Student: One isoleucine on a helix of our target, an anti-anti-sigma factor, is touched by both helices of a 67-residue minibinder. How does the rest of the binder fit around it?

The target sequence is MPTPLLVTRGERPDGTPLLAVAGEIDMSNSDKLSEALVGTLGPLVLDLTAVDYLDSAGLNVLFAHVDRLELIATPLLEPVLTISGLARLTTVHSAQPDSTQPESVRADPVQD

The starting binder is SAELRKLLRDYKKLKRMIERIKRYYNNKIKESDGKNKEEYKKMLKEAEEEFKKTDKKFKDALKALSN

Modelled complex:
Amino acid sequence: MPTPLLVTRGERPDGTPLLAVAGEIDMSNSDKLSEALVGTLGPLVLDLTAVDYLDSAGLNVLFAHVDRLELIATPLLEPVLTISGLARLTTVHSAQPDSTQPESVRADPVQD
Amino acid sequence: SAELRKLLRDYKKLKRMIERIKRYYNNKIKESDGKNKEEYKKMLKEAEEEFKKTDKKFKDALKALSN
């Protein structure tokens, strides 16, 4: 039984494609993440701010696309991205927890 | 409180993620010789140091919420 994962397509204000991911990324659902990444072309921002678990299966998917990804991460995931070596290969933006509720992207994940 | 429950859940998840990565590096150390073995040892040490930093941050946050 795959772990639920929500992937939502969006854009940055400058037009850069963005994928917002919510849930836990593991072996049971990493193919869904991979398919979403393959479905986009060129530079891509991957918004991980609603992801609260990321294992080696998910990291492998990110490594496969690392040359075109930029990541947005929370303090929960930043240590994982650091020790995996991924943070040395791409830009990781820190999410600030002071933001108000988002309205623009249809990122309507199941709340925690 | 909801804030405390989230903090503990996040810490438990992060601890599990780091332990899995440490286990991966330990297995690679056992499989490897020479330069590759030394590289994996360096990565394991970095993972251990990162856990200590994270553990301190969470302990400090727990202390702040408990007061």

Tutor: Every structure and binding change here is computed, with nothing measured in the lab. That isoleucine is target I83. Binder I18 and I21 on helix 1 and A47 and E50 on helix 2 surround it, while Y25 hydrogen-bonds to its backbone. Nearby, binder M17 nestles among target Y53, L54, L76, L77 and V80, and binder K13 forms salt bridges with target E24 and D52. Each step is compared with the running best, initially this design.

Student: Is D10E an upgrade over the running best?

Tutor: No, it's a large predicted downgrade. Binder D10, on helix 1, rests against target L76. Glutamate keeps the charge and adds one methylene, yet the variant has no reliable placement on the target. Side-chain length may matter here.

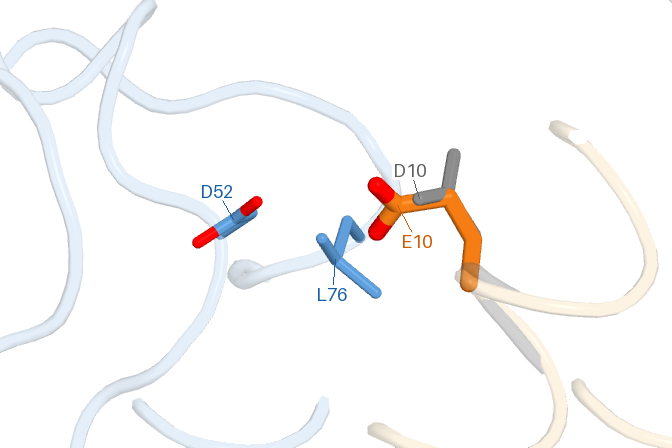
D10E near target D52 and L76, with the old side chain gray, the new one orange and target residues blue. Only one of the repeated predictions is pictured each time, with dashes for its possible hydrogen bonds; only those that persist from model to model count as bonds in the text.

Student: Would the binder bind better or worse after A47R?

Tutor: Far worse, the prediction says. The binder's small alanine sits against target I83, and with arginine the binding arrangement becomes uncertain. A long, charged side chain probably fits poorly beside that hydrophobic residue.

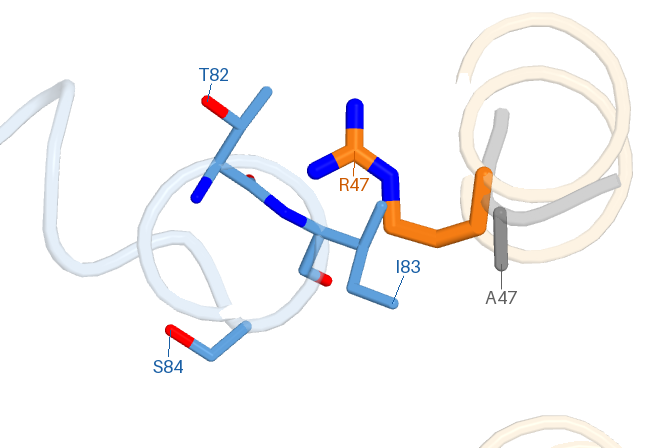
A47R with target T82, I83 and S84.

Student: Is the L14F variant an upgrade or a downgrade?

Tutor: A predicted downgrade. Binder L14, on helix 1, touches target P79. Phenylalanine is also hydrophobic, but its rigid ring may be too bulky. Its contacts are too uncertain to confirm that.

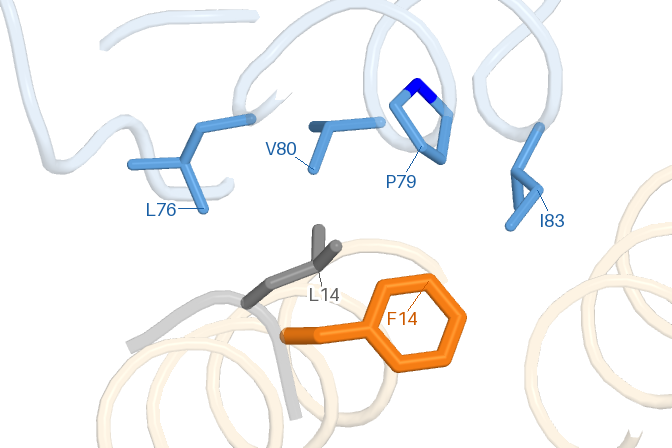
L14F with target L76, P79, V80 and I83.

Student: What's the verdict on E50D?

Tutor: Unfavourable, with weaker binding expected. Binder E50 lies against target P79 and I83, and the variant cannot be placed dependably. Glutamate's methylenes can cover nonpolar surface, so the shorter aspartate may lack the reach.

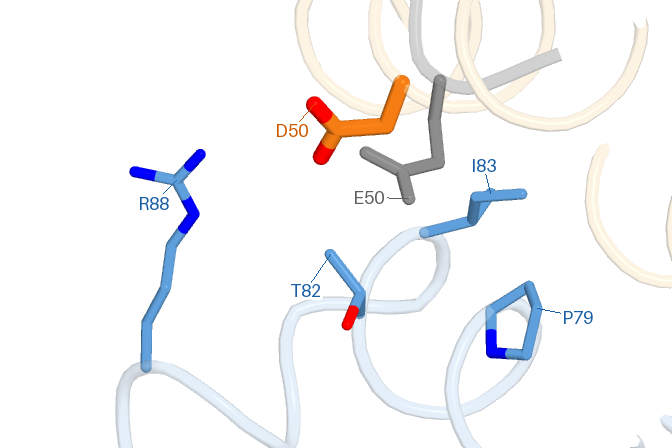
E50D with target P79, T82, I83 and R88.

Student: Does I21V make this a better or a worse binder?

Tutor: A much worse binder, as modelled. Binder I21 presses on target I83, and with valine no convincing complex emerges. Valine is only one carbon smaller, which suggests that this contact needs isoleucine's full length.

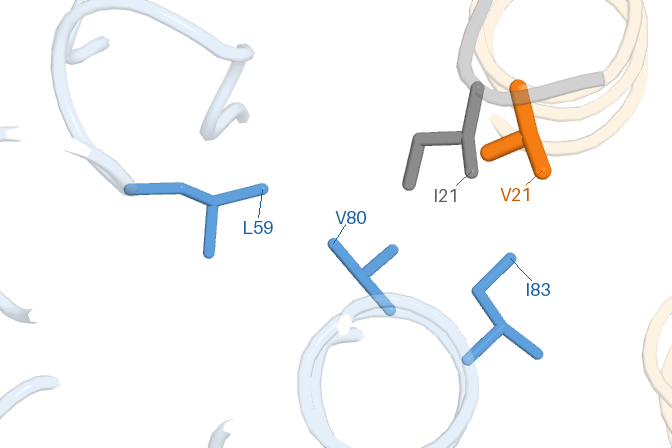
I21V with target L59, V80 and I83.

Student: Is R20W an upgrade?

Tutor: No, it's predicted to be a sideways move. Binder R20, on helix 1, hydrogen-bonds to target Y53. Tryptophan instead bonds to the backbone of target L54 and lies against L54, D55, S56 and L59. Binder I21 gains target V80, but binder L14 and E50 lose P79. The gains and losses may cancel, and the substitution isn't kept.

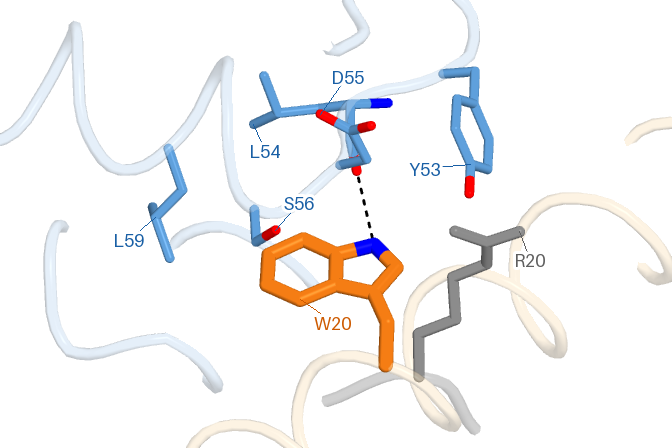
R20W with target Y53, L54, D55, S56 and L59.

Student: Would binding be better or worse after R9K?

Tutor: Neither, it's expected to be similar. This helix 1 position makes no lasting target contact with either side chain, and the positive charge is preserved. R9 stays.

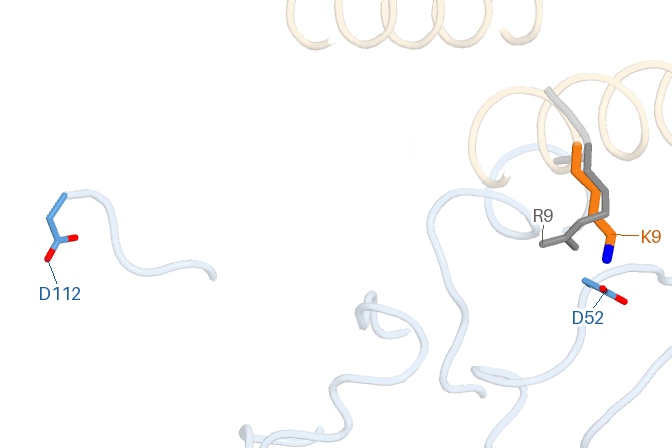
R9K with target D52 and D112.

Student: Is D10V an upgrade or a downgrade?

Tutor: A large downgrade in predicted binding. A hydrophobic valine might seem to suit target L76, but the variant finds no clear fit. Since glutamate also does badly, aspartate's particular combination of size and polarity seems to matter.

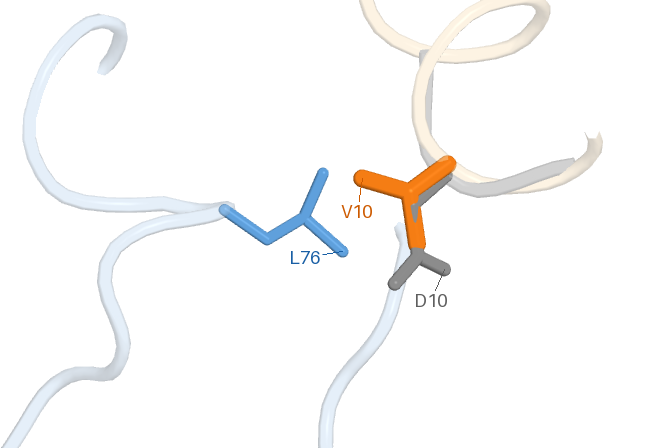
D10V with target L76.

Student: What's the verdict on A47S?

Tutor: Unfavourable: computed binding weakens. Serine adds a hydroxyl where the binder's alanine meets target I83, and the new contacts are unresolved. Together with A47R, this suggests a preference for something small and nonpolar.

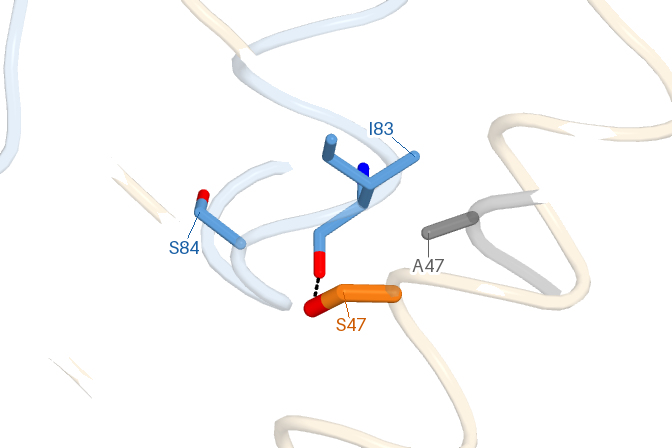
A47S with target I83 and S84.

Student: Does R20Y give a better or a worse binder?

Tutor: A worse one, by prediction. The arginine that bonds to target Y53 is gone, and no trustworthy arrangement shows what tyrosine does instead. Tryptophan is tolerated here, so bulk alone doesn't explain it.

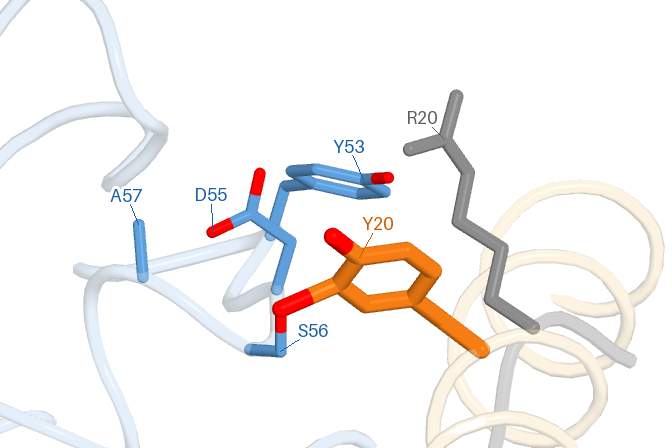
R20Y with target Y53, D55, S56 and A57.

Student: Is M43R an upgrade over the running best?

Tutor: No, it's a modelled downgrade. Binder M43, on helix 2, only grazes target S84, and the variant's placement is doubtful. Charge may be unwelcome there, but so faint a contact explains little.

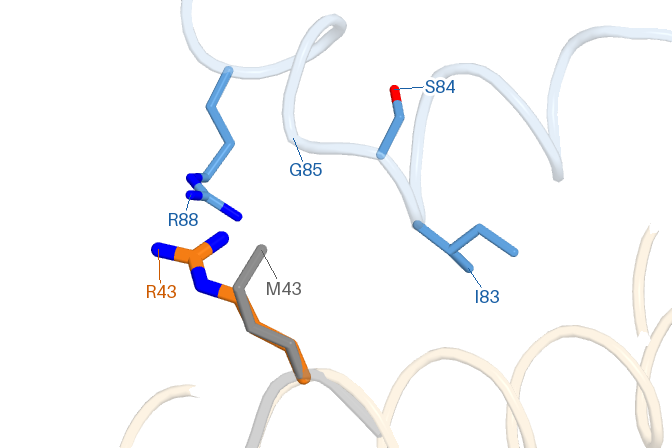
M43R with target I83, S84, G85 and R88.

Student: Would it bind better or worse after Y25G?

Tutor: Worse, going by the prediction. Glycine removes the binder side chain that hydrogen-bonds to the backbone of target I83, and the complex becomes poorly defined. Losing the bond, the ring or some helix stability could each contribute.

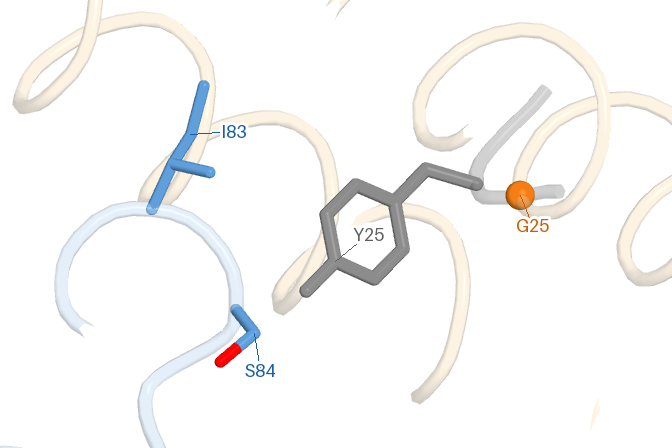
Y25G with target I83 and S84.

Student: Is the R20G variant an upgrade or a downgrade?

Tutor: A predicted upgrade, and it becomes the running best. The hydrogen bond to target Y53 disappears, and glycine makes no persistent contact in its place, so the contacts don't explain the gain. With tryptophan neutral and tyrosine worse, there is no simple size trend either.

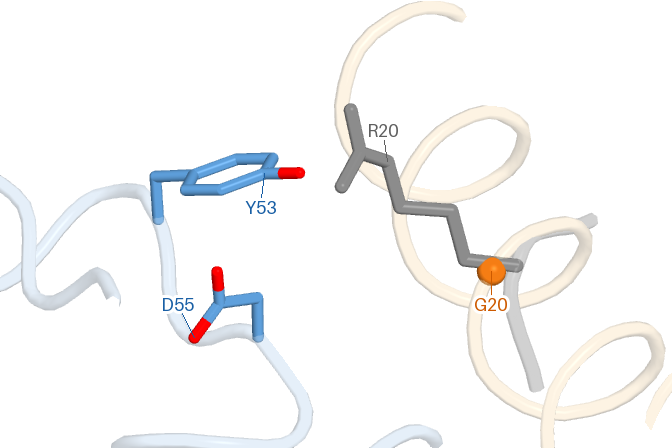
R20G with target Y53 and D55.

Student: What's the verdict on adding R23E?

Tutor: Very favourable: predicted binding improves greatly, and R20G/R23E carries forward. Binder R23, on helix 1, has no regular target partner, whereas glutamate lies against target S56. Binder I21 gains target S84, and binder Y24 gains L59 and N60. Meanwhile, binder L14 loses target P79, and Y25 loses its bond to the I83 backbone. The charge reversal may help by letting the helix settle differently.

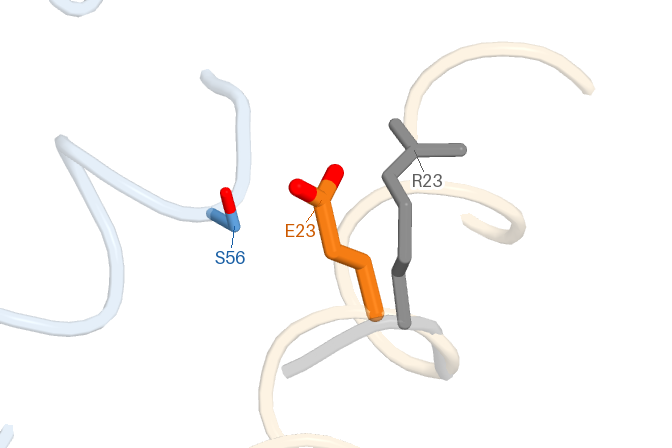
R23E with target S56.

Student: Does T54M turn this into a better or a worse binder?

Tutor: A worse binder, as computed. Binder T54, on helix 2, touches target P79 and I83. Methionine keeps only P79, and binder F51 also loses I83. The longer side chain may disturb how helix 2 closes around that isoleucine.

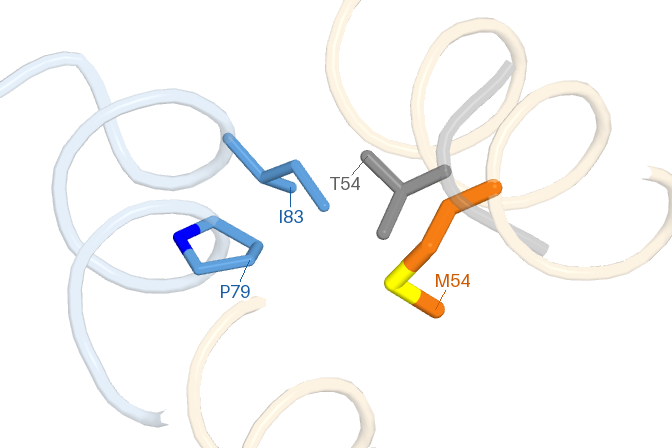
T54M with target P79 and I83.

Student: Is I18Y an upgrade?

Tutor: Yes, it's a large predicted upgrade, and it joins R20G/R23E in the running best. Both binder side chains lean on target I83. The broad ring may cover it better, though the unchanged partner leaves the size of the gain unexplained.

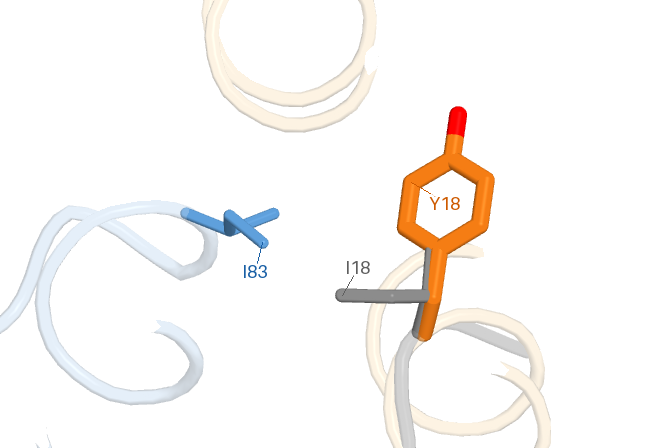
I18Y with target I83.

Student: Would binding be better or worse after Y24L?

Tutor: Much worse, in the prediction. Binder Y24, on helix 1, spans target S56, L59, N60 and F63. Leucine keeps the hydrophobic L59 and F63 but loses the polar S56 and N60, while binder T54 loses target I83. Tyrosine's long ring and hydroxyl probably suit this mixed surface better.

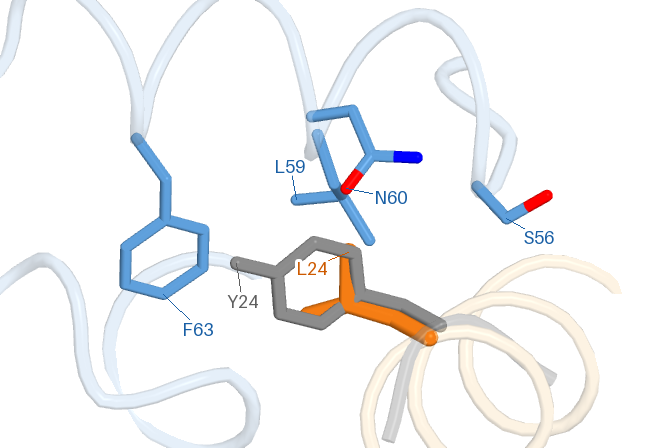
Y24L with target S56, L59, N60 and F63.

Student: Is L7A an upgrade or a downgrade?

Tutor: Neither; a sideways move is expected. Leucine and alanine both lack a consistent target contact at this helix 1 position, which may be why trimming it matters little. L7 stays.

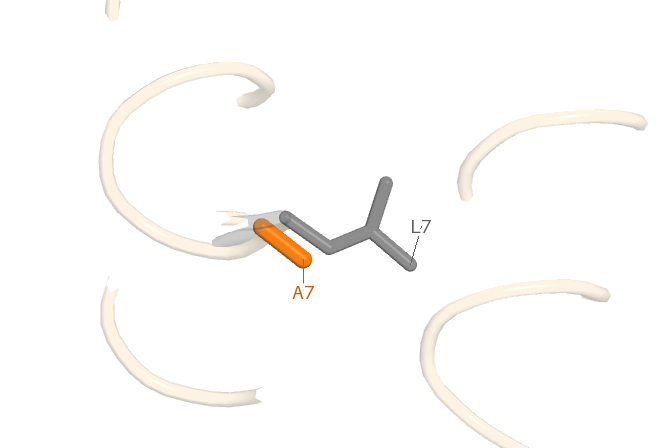
L7A, with no target residue near enough to be drawn.

Student: What's the verdict on K28Y?

Tutor: Unfavourable, with weaker predicted binding. Binder K28, on helix 1, just brushes target N60, while tyrosine hydrogen-bonds to it. The contacts don't account for the loss, and an added hydrogen bond is no guarantee of improvement.

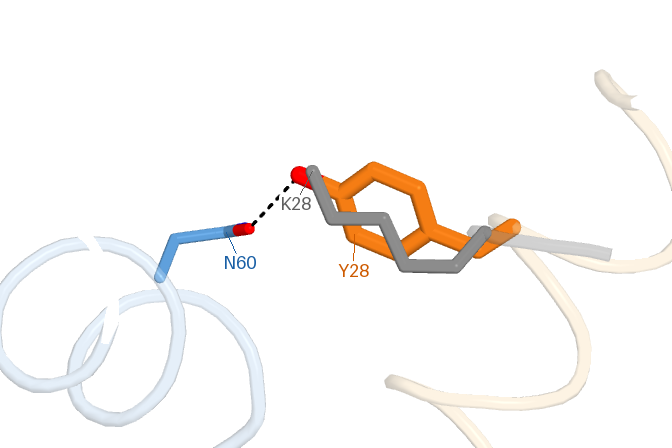
K28Y with target N60.

Student: Which design ranks best overall?

Tutor: I18Y/R20G/R23E, which is predicted to bind far better than the start, with a confidently modelled interface.

Its sequence is SAELRKLLRDYKKLKRMYEGIKEYYNNKIKESDGKNKEEYKKMLKEAEEEFKKTDKKFKDALKALSN

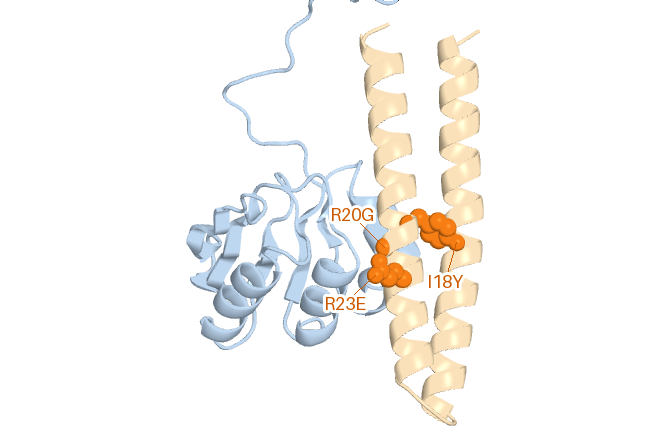
The whole final complex, with the target pale blue, the binder pale orange and the side chains changed by I18Y/R20G/R23E as orange spheres.

Student: So what does this target want from a binder?

Tutor: The predictions favour a close fit around target I83, supplied by binder Y18, I21, A47, E50, F51 and T54. That means an aromatic ring at 18, a full-length isoleucine at 21, a small nonpolar residue at 47, glutamate's reach at 50 and a compact threonine at 54. On the target helix bearing S56, L59, N60 and F63, they favour binder tyrosine at 24 and glutamate at 23, with glycine the best option tried at nearby 20. Beside target L76, they favour aspartate at binder position 10.

Binder M17 fills a hydrophobic patch, and binder K13 and E46 form salt bridges with target D52 and R88 respectively, though no substitution tests these. Binder Y25 ends up bonded to the backbone of target S84.

The predictions argue against shortening binder 21, 24, 25 or 50, adding bulk or polarity at 47, and using phenylalanine at 14, tyrosine at 20 or 28, arginine at 43 or methionine at 54. Even conservative substitutions at the interface deserve caution, since a single carbon at binder 10 or 21 makes a large difference to predicted binding.